# Mutations in a minibinder against a YokE-like PH domain-containing protein

The target was a YokE-like PH domain-containing protein from Spirochaetota.

Target sequence: MFYSDTLPEKIIAKLKEKGIYNDNDRIVAFYDDTMFLTGNKGIVCTQDSLYIYTATNVNKIPLVDVKDILFREIDKEKYIYKMIVVNKKNEELNITPGSIPNDEMHLLVDVINLFRKK

Starting binder sequence: MSESARALLEPLEEVRKGKVASVELKADGNNFYVTIRYKDGSEQTFEVPIDKDDKEEARKIAVEILAEFLKEAQ

Predicted structure:
Amino acid sequence: MFYSDTLPEKIIAKLKEKGIYNDNDRIVAFYDDTMFLTGNKGIVCTQDSLYIYTATNVNKIPLVDVKDILFREIDKEKYIYKMIVVNKKNEELNITPGSIPNDEMHLLVDVINLFRKK
Amino acid sequence: MSESARALLEPLEEVRKGKVASVELKADGNNFYVTIRYKDGSEQTFEVPIDKDDKEEARKIAVEILAEFLKEAQ
């Protein structure tokens, strides 16, 4: 589920608590990886950073360190795809959300790439 | 242009009119869903079947809907 600029106040408060969002940030894309849309885990892309977070952990990747973001085919027959961040040292990190449909994951990858390549 | 891609032009035009407060994109393997909330508080959801043979074209337009919304100045 993608959001841009307008998120529920409860979600904004949670992101601020985790140190992901402040008043100077712009949300380019937000994916809530929770069943009941609690916002306890997911992916946030701001104007300058990509965050992959859980209830207990936040992984921040500055967009300037990103070489590419891939919608990678693992098994075409089983429709298994992964979302992969490649950094400028060519190291790969699998950031696939746990419950994202493949077509929504493809949209998420494309939106982030469109924005970061401006 | 595929039928799915053509159907997505309607929400794209709504965003281009500048009356949109938020955009939500979803996809579930069978459909694209575009939910537009207008500045007056009303809401509309566009449910667009994914054509298996032409989903790439439709996906690009769905991405363009959000891109166009983000270009509206902040």

All structures and binding outcomes were computed predictions, not experimental measurements.

## Design 1: R59K

The predicted effect of R59K on binding was a loss relative to the starting design. In binder helix 2, R59 had formed a salt bridge with target D110, hydrogen-bonded to H106 and packed against H106 and L107. With lysine, the binder could not be placed reliably, suggesting that positive charge alone did not replace arginine's reach and hydrogen bonding.

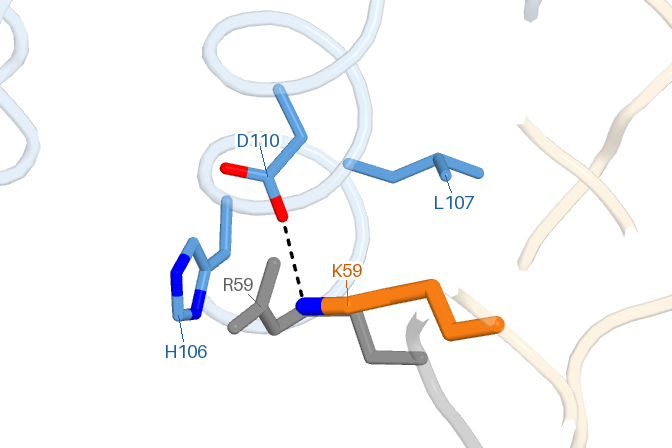
R59K, with the old side chain in gray, the new one in orange and target H106, L107 and D110 in blue. Dashes in these pictures mark polar contacts in a single prediction; some don't hold up in repeat predictions, and the text doesn't count them.

## Design 2: L25I/K26Y/G29K

The binder bearing L25I/K26Y/G29K was predicted to underperform the running best, still the starting design. L25 and K26 in strand 1 had only grazed the target around M1 and E104, as had loop residue G29 at target D103. The mutant's placement was uncertain, and these faint contacts did not explain the loss.

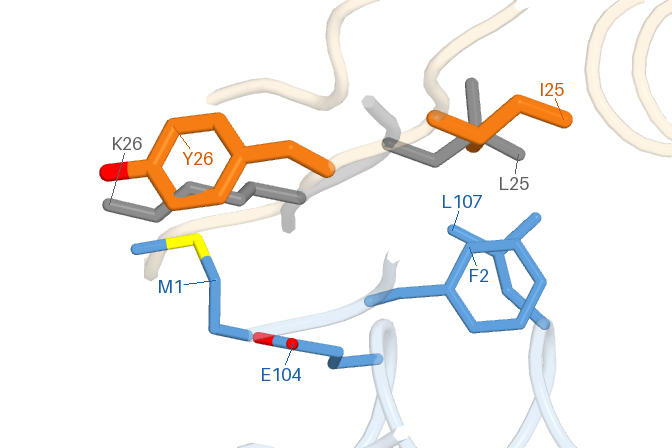
L25I and K26Y with target M1, F2, E104 and L107.

## Design 3: L70Y

Modelled binding after L70Y moved upward from the running best. In helix 2, L70 had made a backbone hydrogen bond to target R26, whereas tyrosine packed against target L114, F115 and K118. The binder shifted: its E24 gained a hydrogen bond to target T6, its L25 backbone bonded to target S4, and its A27 lost packing with target D103. The aromatic ring plausibly covered the largely hydrophobic patch better than leucine. L70Y was carried forward.

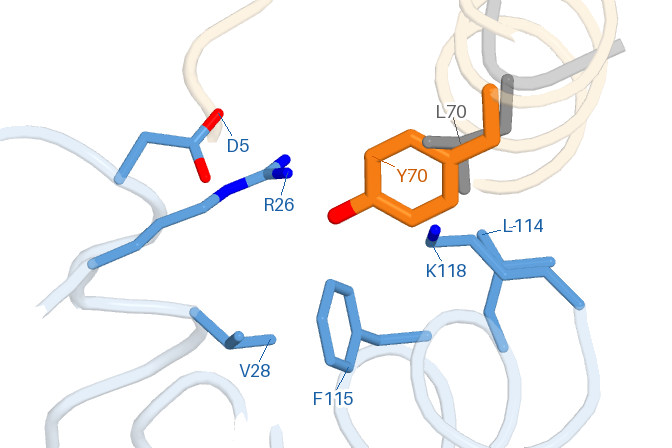
L70Y, with the old binder overlaid on the new pose, near target R26, L114, F115 and K118.

## Design 4: F32W/E56Y/Y70F

Relative to the running best, F32W/E56Y/Y70F gave a far poorer predicted binder. F32 in strand 2 had rested on target L107, loop residue E56 had brushed target H106, and Y70 had covered the patch around target F115. No dependable binding mode remained. Tryptophan's bulk or the missing hydroxyl at position 70 may have contributed, but none of these mutations was tested alone.

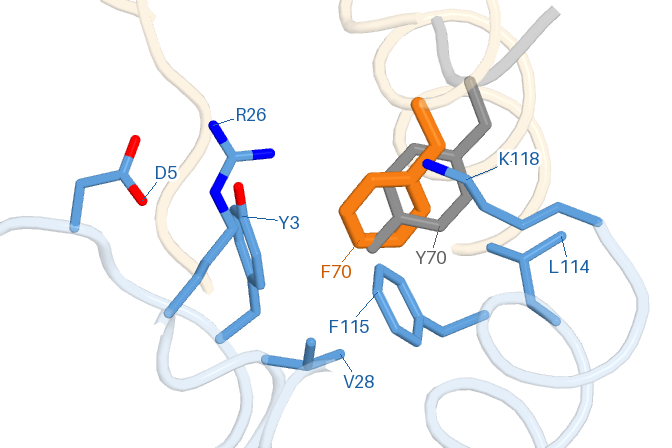
Y70F with target R26, L114, F115 and K118.

## Design 5: F32E

The F32E variant was predicted to bind far worse than the running best, with no well-defined position on the target. Glutamate replaced the ring that had contacted target L107, and its charge probably suited neither that nonpolar contact nor the binder's own packing.

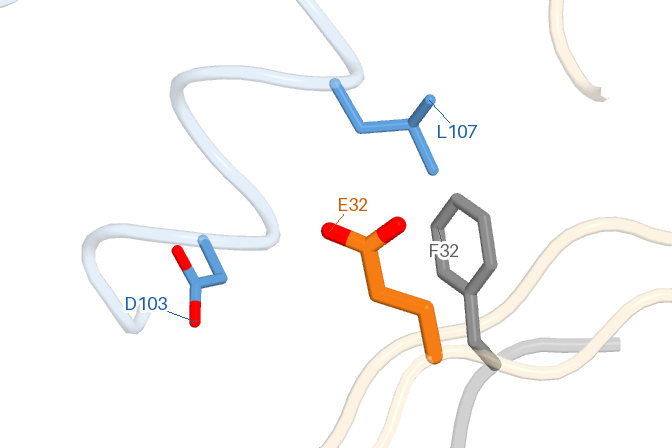
F32E with target D103 and L107.

## Design 6: S22R

In silico, S22R left affinity about the same as that of the running best. S22 in strand 1 had lacked a stable target contact, and arginine only skimmed target S4, T6, L7 and P8. As the binder shifted, its A27 gained packing with target D103 and a backbone hydrogen bond to target E104, while the bonds to target S4 and T6 disappeared. These changes may have cancelled out, and S22R was not kept.

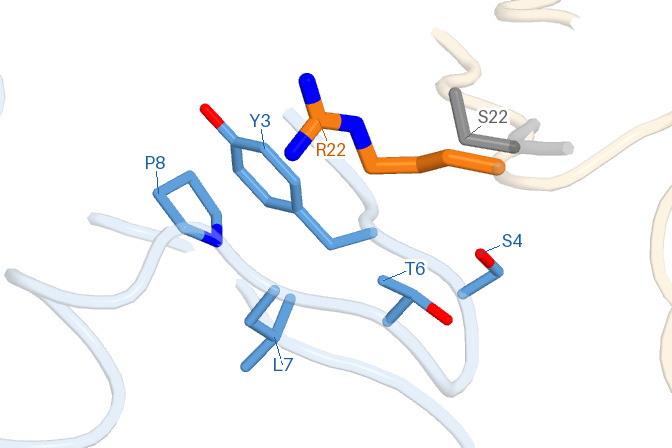
S22R, with the old binder overlaid on the new pose, near target S4, T6, L7 and P8.

## Design 7: R59K

The computed binding call for R59K, now in the L70Y background, was a loss. Arginine had packed against target H106 and paired with D110, whereas lysine only grazed D103. Binder E56 also came close to target D103, so repulsion between the acids may have compounded the lost salt bridge.

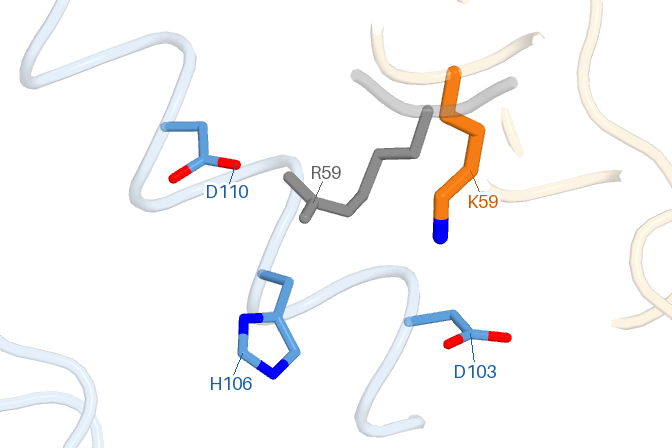
R59K with target D103, H106 and D110.

## Design 8: R59N

The binder bearing R59N underperformed the running best in the prediction. Asparagine kept no persistent target contact, presumably because a short, neutral side chain could neither reach target H106 nor pair with D110.

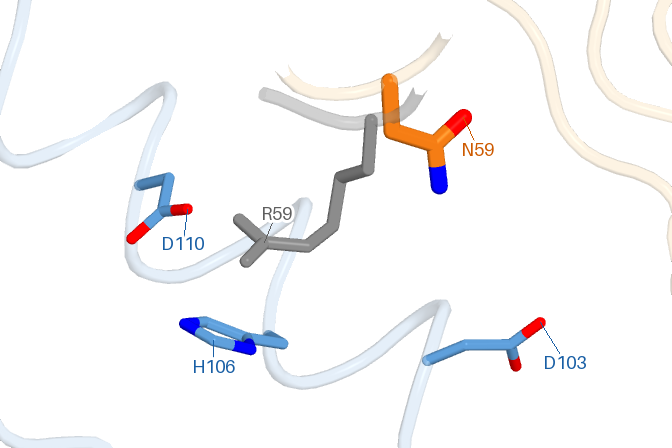
R59N with target D103, H106 and D110.

## Design 9: L25M

Predicted binding after L25M moved sharply downward from the running best. Methionine retained the backbone hydrogen bonds to target S4 and added packing against target F2 and L107, so the contacts did not account for the decline.

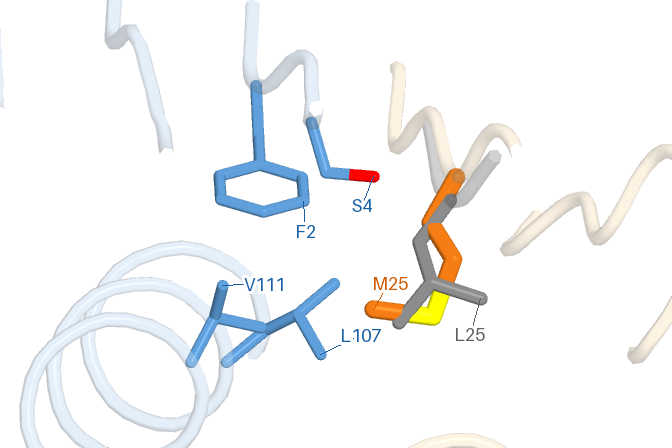
L25M with target F2, S4, L107 and V111.

## Design 10: L66R

Relative to the running best, L66R made predicted binding much poorer. L66 in helix 2 had lain against target V111 and L114, and the arginine mutant yielded no reliable complex. Burying a charge against these hydrophobic residues was a likely cost.

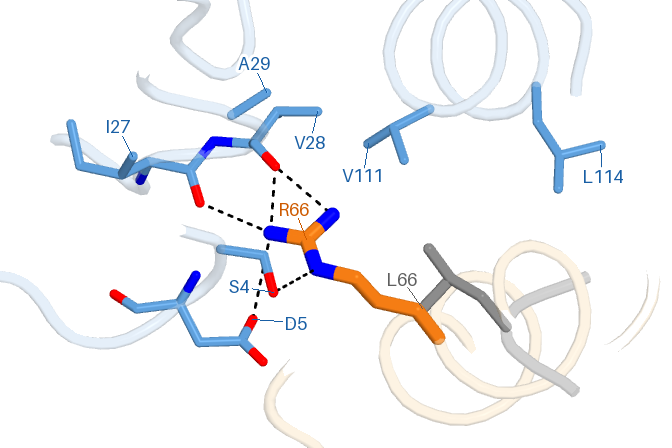
L66R with target V28, V111 and L114.

## Design 11: L25I/A67K/Y70N

The L25I/A67K/Y70N variant was computed to bind far worse than the running best. I25 kept the backbone bonds to target S4 and added packing with target F2 and L107, while K67 in helix 2 contacted target L114 as alanine had. Binder K26 also gained contact with target M1. N70, however, retained target F115 but lost L114 and K118. This reduced coverage was a plausible cause, although it was not isolated.

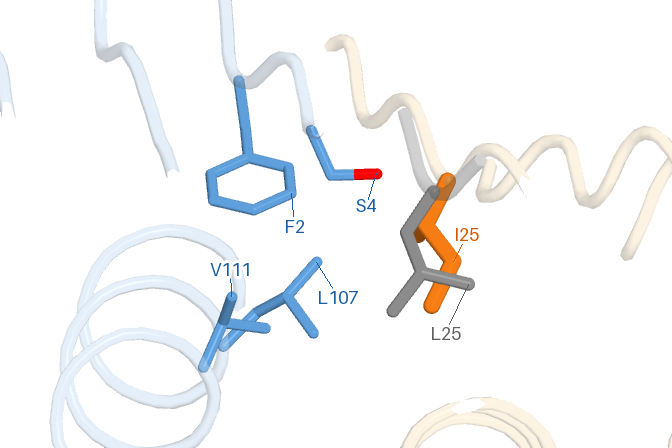
L25I with target F2, S4, L107 and V111.

## Design 12: L66N/Y70E/Q74N

In silico, L66N/Y70E/Q74N lowered affinity far below that of the running best, and the binder's placement became uncertain. Terminal Q74 had scarcely reached target K118, but L66 and Y70 together had covered target V111, L114 and F115. Their polar replacements probably matched that nonpolar surface poorly.

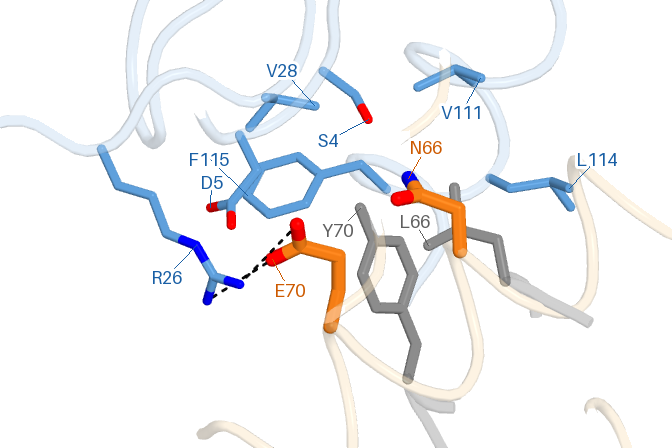
L66N and Y70E with target V111, L114 and F115.

## Design 13: L25M/E56Y/L66Y

The computed call for L25M/E56Y/L66Y was a large loss against the running best, with no clear binding mode. The original residues had bonded to target S4, brushed H106 and packed against V111 and L114, respectively. L25M had been strongly unfavorable alone, so neither tyrosine could be judged separately.

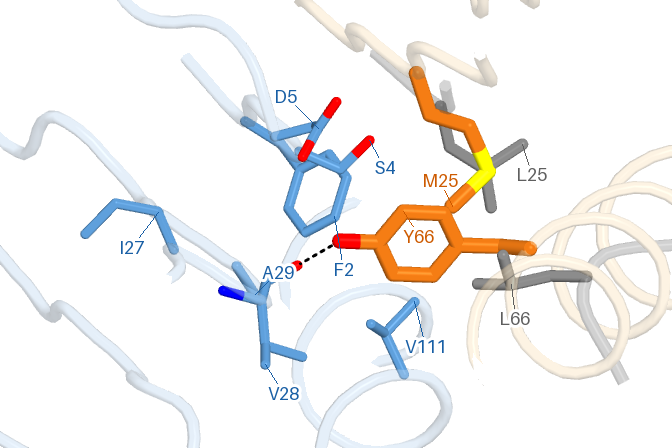
L25M and L66Y with target F2, S4, V28 and V111.

## Design 14: V63F

The binder bearing V63F was predicted to fall far short of the running best. V63 in helix 2 had lightly touched target L107, D110 and L114. With phenylalanine the complex was poorly defined, suggesting that this loose contact did not leave room for a ring.

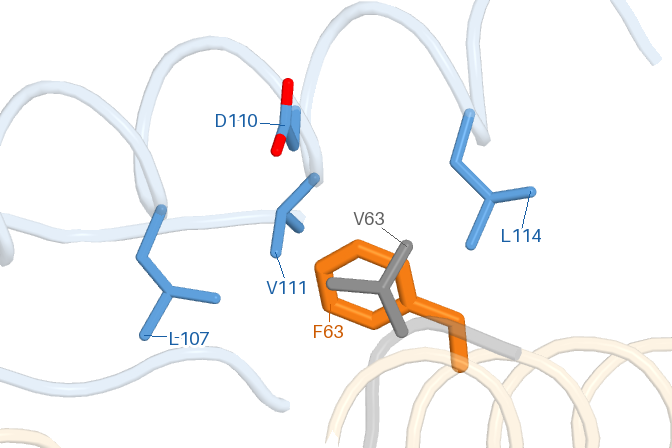
V63F with target L107, D110, V111 and L114.

## Design 15: A27R

Modelled binding after A27R dropped steeply from the running best. A27 in strand 1 had shared a backbone hydrogen bond with target F2 and packed against target F2 and E104. Despite the nearby acids, arginine gave no trustworthy arrangement, perhaps because its charged group fitted poorly beside target F2 and L107.

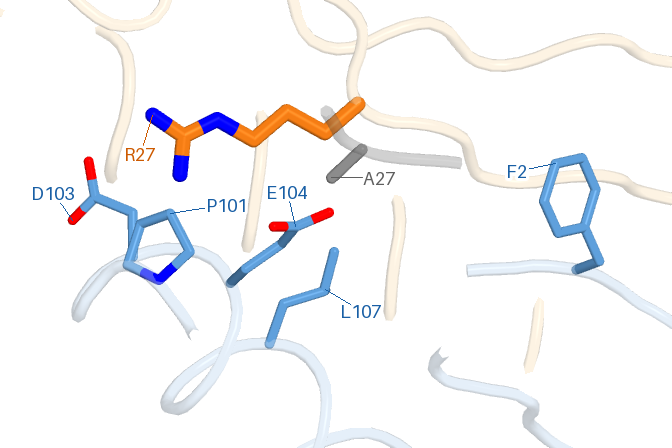
A27R with target F2, D103, E104 and L107.

## Design 16: K19L/A27M/A73E

Relative to the running best, K19L/A27M/A73E gave a better predicted binder. M27 packed against target D103, E104 and L107, giving up alanine's contacts with F2. In helix 2, E73 formed a salt bridge with target R26 where alanine had made no lasting contact, while loop position 19 stayed unengaged.

Binder L25 gained packing with target L107 but lost its bonds to target S4, and contact with target Y3 passed from binder K26 to L66. Methionine's flexible nonpolar chain, the new charge pair or both may have helped. All three mutations were carried forward.

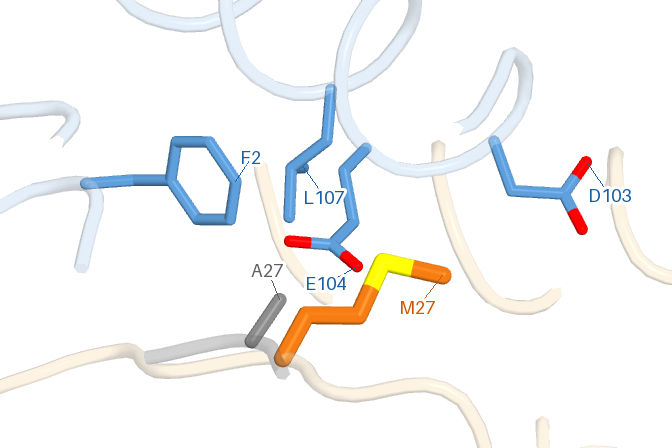
A27M with target F2, D103, E104 and L107.

## Design 17: G29R

The G29R variant was predicted to bind far better than the running best. The loop glycine had only grazed target E104, whereas arginine packed against target P101. Binder L25 regained its backbone bonds to target S4 and contacted target F2, while binder L66 lost target Y3. No new salt bridge appeared, so the gain may have reflected added packing and restored strand pairing. G29R was kept.

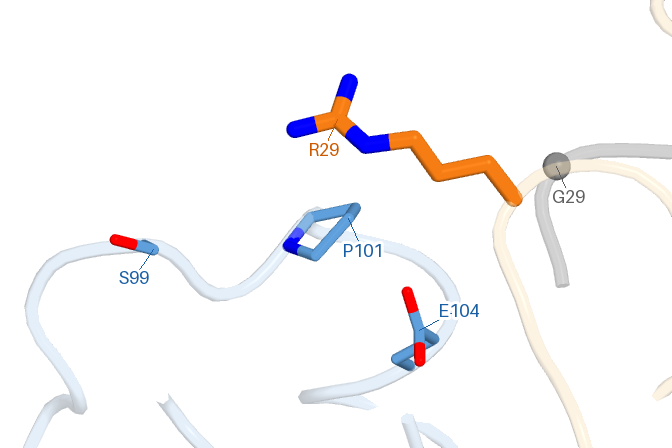
G29R with target S99, P101 and E104.

## K19L/A27M/G29R/L70Y/A73E and the target's preferences

The overall best design carried K19L/A27M/G29R/L70Y/A73E. Its interface was modelled confidently, and it was predicted to bind far better than the start.

Final binder sequence: MSESARALLEPLEEVRKGLVASVELKMDRNNFYVTIRYKDGSEQTFEVPIDKDDKEEARKIAVEILAEFYKEEQ

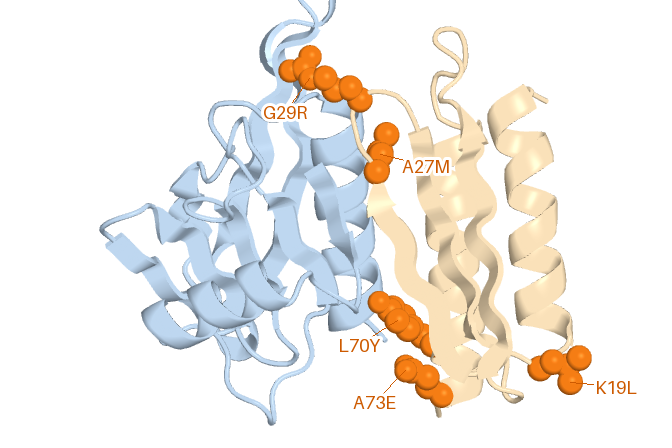
The final complex, with the target in pale blue, the binder in pale orange and side chains that differ from the start as orange spheres.

The predictions favored a binder helix that covered target V111, L114 and F115 with V63, L66, A67 and an aromatic Y70. Salt bridges flanked this patch, joining binder R59 to target D110 and binder E73 to target R26. They also favored a strand whose L25 and M27 paired with the backbone of target S4 and F2, with nonpolar side chains against target L107, followed by a long R29 side chain reaching target P101. Single mutations supported Y70 and R29, whereas M27 and E73 were introduced only together with L19.

The predictions disfavored lysine or asparagine at binder position 59, phenylalanine at 63, methionine at 25, and the charged replacements A27R, F32E and L66R at nonpolar contacts.